Replacements in a nanobody directed against a LuxR family transcriptional regulator

The target is a LuxR family transcriptional regulator from Pseudomonadota.

Target sequence: MKSDSAIFSFIENFPTSASLKTADTGKYIANNIHNSIQFGIKNPKDLEGLTIQDVKFNQKDWGIRYAQLIQDLDRSARENKSHVMGRHQFLDDCGEAQVEEMIKFPILGSRGNILGIVTYRNDITRTLPPIEIYRLNRGFYGASESINRVLIYFGIEKYFFAPLTDAQIQFFC

Starting nanobody sequence, numbered sequentially rather than by an antibody scheme: QLQLVESGGGLVQAGGSMRLSCAASRNTIDLYMGWHRQAPGKQRELVAKIKYERANYADSVKGRFTISRDNTKNTVYLQMNSLKVEDTAVYYCAAKGNFSGLAYWGQGTQVTVSS

All structures and binding effects are computational predictions, with no experimental measurements behind them.

The binder is first altered by p.Lys51Asn, which loosens its predicted grip on the target. Lys51, in CDR2, forms salt bridges with target Asp92 and Asp123 and a hydrogen bond with Gln98, whereas Asn51 only grazes Gln98. Binder Asn98 also loses contact with target Phe90. A short, neutral amide probably lacks the reach and charge to engage this acidic patch. The starting design remains the parent sequence.

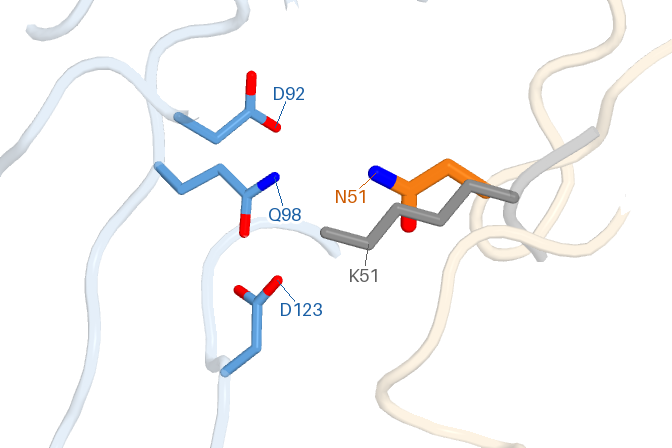
Replacement p.Lys51Asn near target Asp92, Gln98 and Asp123, with the old side chain gray, the new one orange and target residues blue. Only one of the repeated predictions is pictured each time, with dashes for its possible hydrogen bonds; only those that persist from model to model count as bonds in the text.

The CDR3 mutant p.Ser100Gly/p.Ala103Ile can be regarded as an upgrade to predicted binding. The backbone of Ser100 hydrogen-bonds to target Asp93, while that of Gly100 pairs with the backbone of target Gln38. Ala103 hardly reaches target Phe172, but Ile103 lies against both Phe171 and Phe172. Binder Lys49 gains packing with target Phe172, and binder Asn98 a hydrogen bond to target Gln98. Backbone freedom and better hydrophobic coverage may each contribute, but their effects cannot be separated. Both replacements enter the parent sequence.

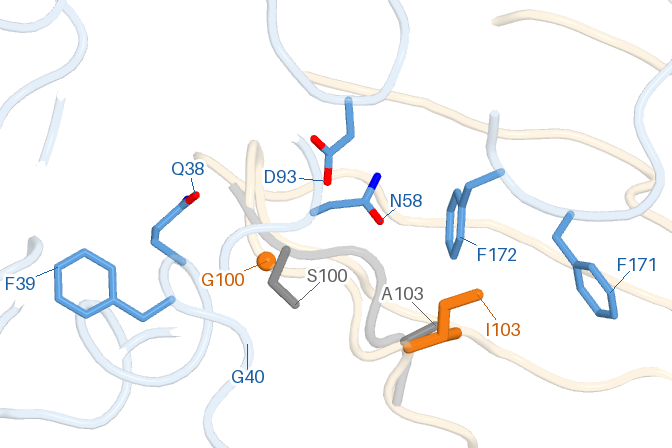
Replacements p.Ser100Gly/p.Ala103Ile with target Gln38, Asp93, Phe171 and Phe172.

When placed in the parent sequence, p.Tyr32Ile/p.Gly100Tyr shifts predicted binding very unfavorably. In the parent, Tyr32 of CDR1 hydrogen-bonds to target Asp92 and rests against Cys94 and Phe172, while Gly100 bonds to the target Gln38 backbone. The mutant cannot be placed reliably on the target, so its contacts are unknown. Loss of the hydroxyl at position 32 or crowding at position 100 could be responsible, and neither replacement is kept.

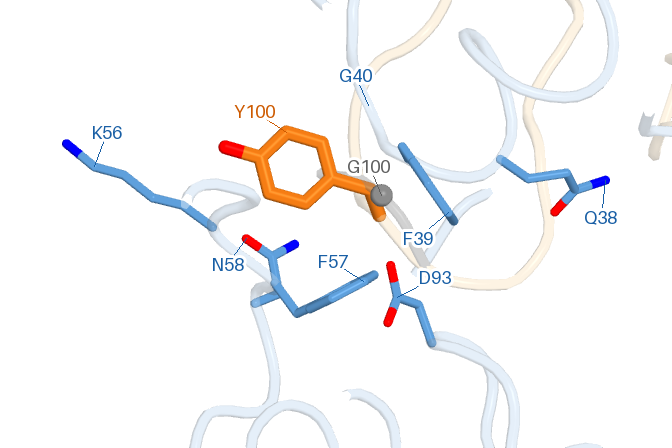
Replacement p.Gly100Tyr with target Gln38, Phe39, Gly40 and Asp93.

Modeling suggests that, upon p.Asn98His, the binder loses affinity for the target. This CDR3 position keeps its backbone hydrogen bonds to target Gln38 and Asp93. Histidine, however, lacks the side-chain bonds that asparagine makes to target Gln38 and Gln98, as well as its packing against Phe90 and Asp92. The compact amide appears to fit this polar site better than a ring. A new bond from binder Lys62 to the target Leu164 backbone does not make up the difference, and Asn98 stays.

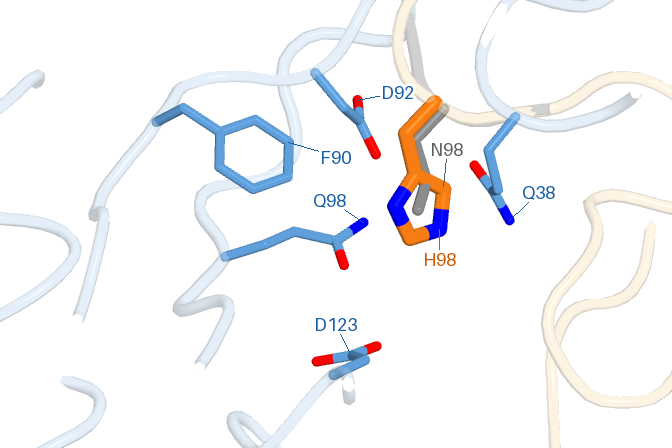
Replacement p.Asn98His with target Gln38, Phe90, Asp92 and Gln98.

For the CDR2 mutant p.Lys49Val/p.Arg54Asn, the computed verdict is detrimental. Val49 contacts target Phe171 and Phe172 but cannot reproduce the hydrogen bond from lysine to the Phe172 backbone. Arg54 lies against target Tyr153, which the shorter Asn54 scarcely reaches, and binder Lys96 loses packing with target Asp93. Shortening either long, basic side chain could account for the decline. The parent sequence is unchanged.

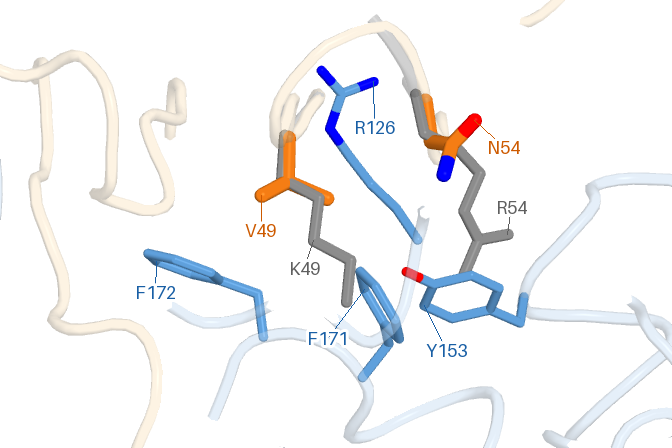
Replacements p.Lys49Val/p.Arg54Asn with target Tyr153, Phe171 and Phe172, the old binder superimposed on the new pose.

With p.Gly97Leu swapped in, the nanobody ends up a much weaker predicted binder. Gly97, in CDR3, makes only glancing contact with target Ile37 and Gln38, and the mutant yields no dependable model of the complex. Glycine probably matters here because it takes little room or permits a particular loop shape, so sparse contact need not mean that a position is free to vary. Gly97 is retained.

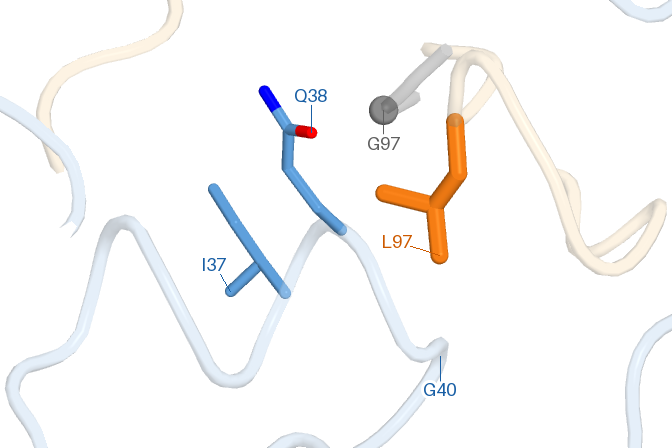
Replacement p.Gly97Leu with target Ile37, Gln38 and Gly40.

The binder is next altered by p.Ala95Ile/p.Gly100Lys in CDR3, and its modeled grip is greatly loosened. Position 95 exchanges a marginal contact with target Phe172 for one with Ile37. Lys100 spreads over target Phe39, Gly40, Lys56 and Phe57 and bonds to the Lys56 backbone, while its own backbone switches from target Gln38 to Asp93. Among other shifts, binder Lys51 gains a salt bridge to target Asp123, binder Tyr52 loses its bond to that residue, and binder Leu2 leaves target Ile37. The added contacts may come at the price of a disturbed fit elsewhere. Neither replacement is carried forward.

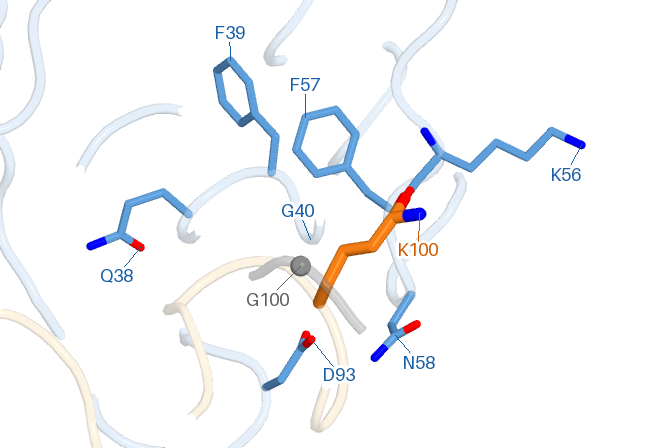
Replacement p.Gly100Lys with target Gln38, Phe39, Gly40, Lys56, Phe57 and Asp93.

The CDR3 mutant p.Phe99His/p.Leu102Ser can be regarded as roughly neutral for predicted binding. Phe99 sits among target Phe39, Phe57, Trp62, Tyr66 and Phe90. His99 gives up Phe39 and Tyr66, and its backbone bonds to target Gln38 and Gly40 in place of Asn58. Ser102 preserves the contacts of leucine with target Gly40 and Lys42 and adds a hydrogen bond to the Gly40 backbone. Binder Gly100 switches from target Gln38 to Asp93, so that switch is not necessarily costly. New polar contacts may offset the reduced aromatic packing, and the parent sequence stands.

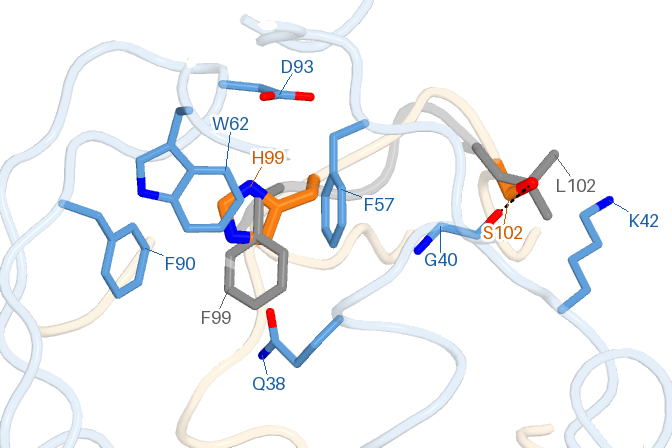
Replacements p.Phe99His/p.Leu102Ser with target Gly40, Lys42, Phe57, Trp62 and Phe90.

Introduced into the parent sequence, p.Arg54Lys/p.Gly97Val shifts computed binding sharply for the worse. In the parent, Arg54 rests on target Tyr153 and Gly97 skims target Ile37 and Gln38; for the mutant, no trustworthy binding geometry emerges. The resemblance to p.Gly97Leu suggests that position 97 tolerates bulk poorly, although a contribution from Lys54 cannot be excluded. Both replacements are discarded.

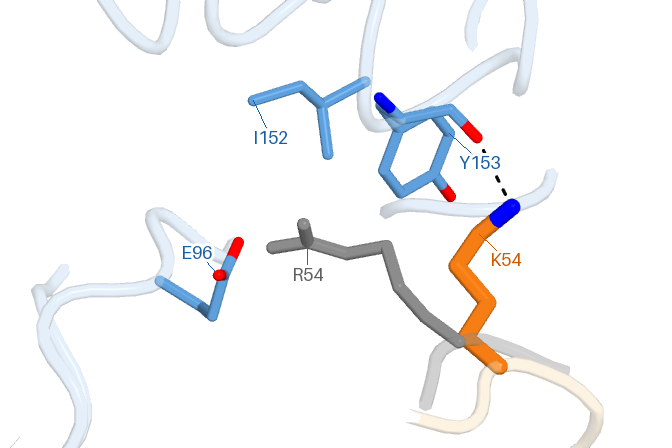
Replacement p.Arg54Lys with target Glu96, Ile152 and Tyr153.

Modeling suggests that, upon p.Phe99Met, the binder gains affinity for the target. Met99 retains the contacts with target Phe39, Phe57, Trp62, Tyr66 and Phe90 and the backbone bond to Asn58, but no longer packs against Gln38. A flexible thioether may settle among these rings more easily than a rigid phenyl group. Binder framework residue His36 gains a bond to the target Phe171 backbone, while binder Asn98 loses its bond to target Gln98 and binder Tyr104 its packing with target Lys42. Met99 joins the parent sequence.

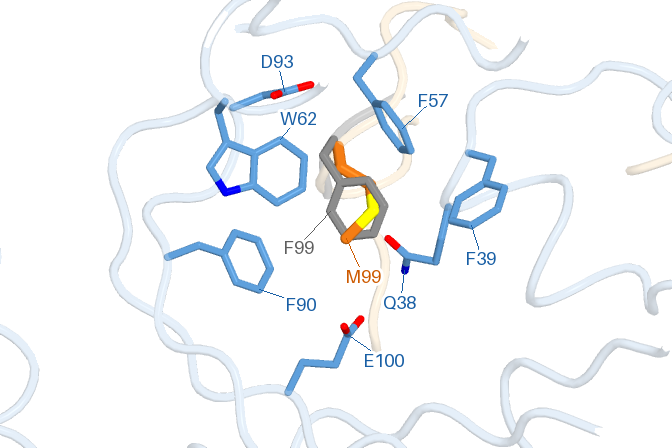
Replacement p.Phe99Met with target Phe39, Phe57, Trp62 and Phe90.

For the CDR2 mutant p.Tyr52Asn/p.Tyr57His, the predicted effect is inconsequential. Tyr52 hydrogen-bonds to target Asp123 and leans on Arg126, whereas Asn52 only brushes Arg126. Position 57 stays peripheral, near target Ile169. Elsewhere, binder Asn27 and Asn98 gain bonds to the target Pro15 backbone and Gln98, respectively, and binder Asp30 approaches the like-charged target Asp123. The Tyr52 contacts seem dispensable or compensated, and the parent sequence is kept.

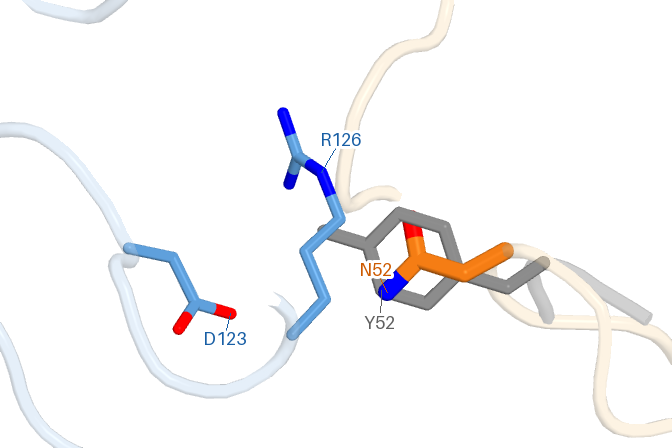
Replacement p.Tyr52Asn with target Asp123 and Arg126.

Swapping in p.Tyr32Lys/p.Lys49Met leaves a weaker predicted binder. Lys32 forms a salt bridge with target Asp92 and still meets Phe172, but lacks the packing of tyrosine against Asp92 and Cys94. Met49 adds target Phe171 to the existing Phe172 contact. Meanwhile, binder Lys51 loses its salt bridge to target Asp92, and binder His36 and Leu46 lose their respective interactions with target Phe171 and Ile169. This mutant alone cannot show which replacement is responsible, and neither is adopted.

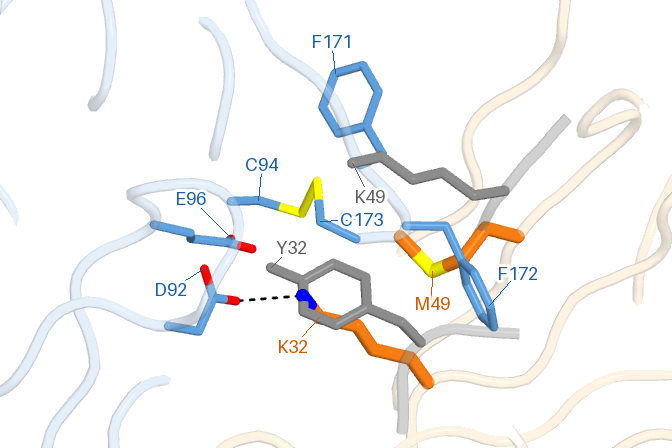
Replacements p.Tyr32Lys/p.Lys49Met with target Asp92, Cys94, Phe171 and Phe172.

When the binder is altered by p.Tyr32Lys alone, its predicted grip is again loosened. Lys32 now pairs with target Asp92 and Asp93, yet the ring's packing against Asp92 and Cys94 is gone, and binder Lys51 loses its bonds to target Asp92 and Gln98. The new lysine probably competes with Lys51 for the same carboxylate, showing how an added salt bridge can displace an existing one. Tyr32 is retained.

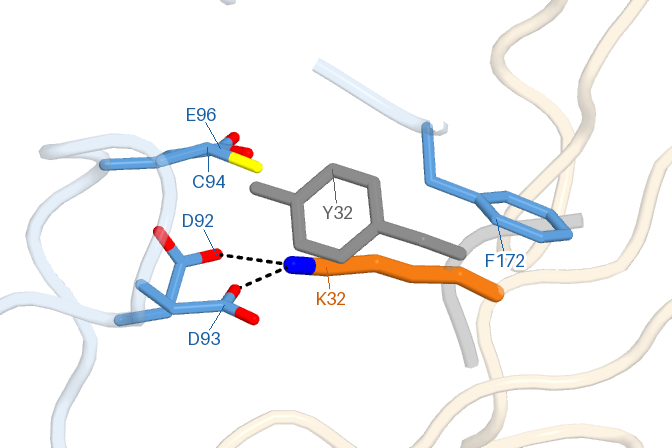
Replacement p.Tyr32Lys with target Asp92, Asp93, Cys94 and Phe172.

The CDR1 replacement p.Arg26Val counts as an upgrade to modeled binding. Both residues contact target Ile33, and a compact hydrophobic side chain may suit that nonpolar helix residue better than a long, charged one. The contacts themselves do not explain the gain, since the only other changes are losses, of the interactions of binder His36 and Ile103 with target Phe171. Val26 enters the parent sequence.

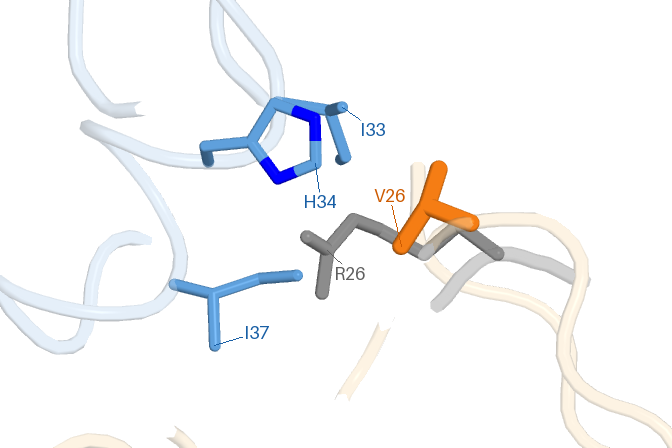
Replacement p.Arg26Val with target Ile33, His34 and Ile37.

When placed in this parent sequence, p.Tyr57Glu/p.Gly100Asp causes a large unfavorable shift in predicted binding. Tyr57 grazes target Ile169, while Glu57 has no consistent partner. Asp100 meets target Gly40, and its backbone bonds to Asp93 instead of Gln38. Binder Met99 also loses a backbone bond to target Gln38, binder Lys62 its salt bridge to target Asp166, and binder Lys96 its contact with target Cys173. Aspartate may unsettle CDR3, or the added negative charge may suit this acidic surface poorly. Neither replacement is kept.

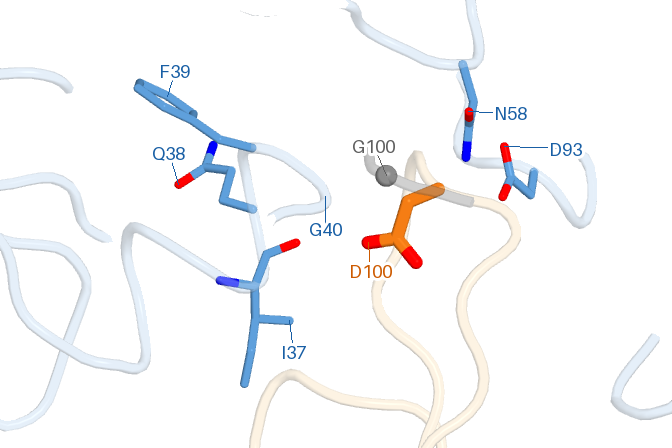
Replacement p.Gly100Asp with target Gln38, Gly40 and Asp93.

The best design overall carries p.Arg26Val/p.Phe99Met/p.Ser100Gly/p.Ala103Ile. It is predicted to bind far better than the starting nanobody, and its interface is modeled with confidence.

Final sequence: QLQLVESGGGLVQAGGSMRLSCAASVNTIDLYMGWHRQAPGKQRELVAKIKYERANYADSVKGRFTISRDNTKNTVYLQMNSLKVEDTAVYYCAAKGNMGGLIYWGQGTQVTVSS

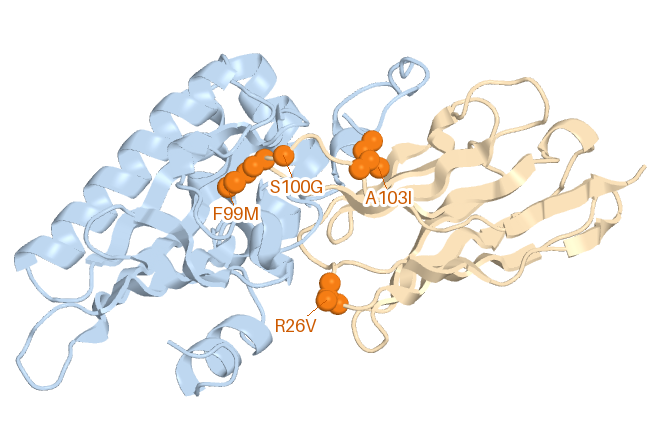
The whole final complex, with the target pale blue, the binder pale orange and side chains that differ from the start as orange spheres.

The predictions favor a binder that matches this target's nonpolar patches with hydrophobic side chains: methionine at position 99 in the aromatic cluster around target Trp62, valine at 26 against target Ile33 and, though never tested alone, isoleucine at 103 against target Phe172. Around target Asp92, they favor tyrosine at binder position 32, lysine at 51 and asparagine at 98, supported by the unvaried salt bridge from binder Lys96 to target Asp93. Glycine is preferred at 97 and probably at 100, where every mutant with tyrosine, lysine or aspartate fares much worse, although each carries a second replacement. The predictions argue against adding bulk at these glycines, shortening binder Lys49 and Arg54 together, and placing a lysine at 32, where it may compete with Lys51.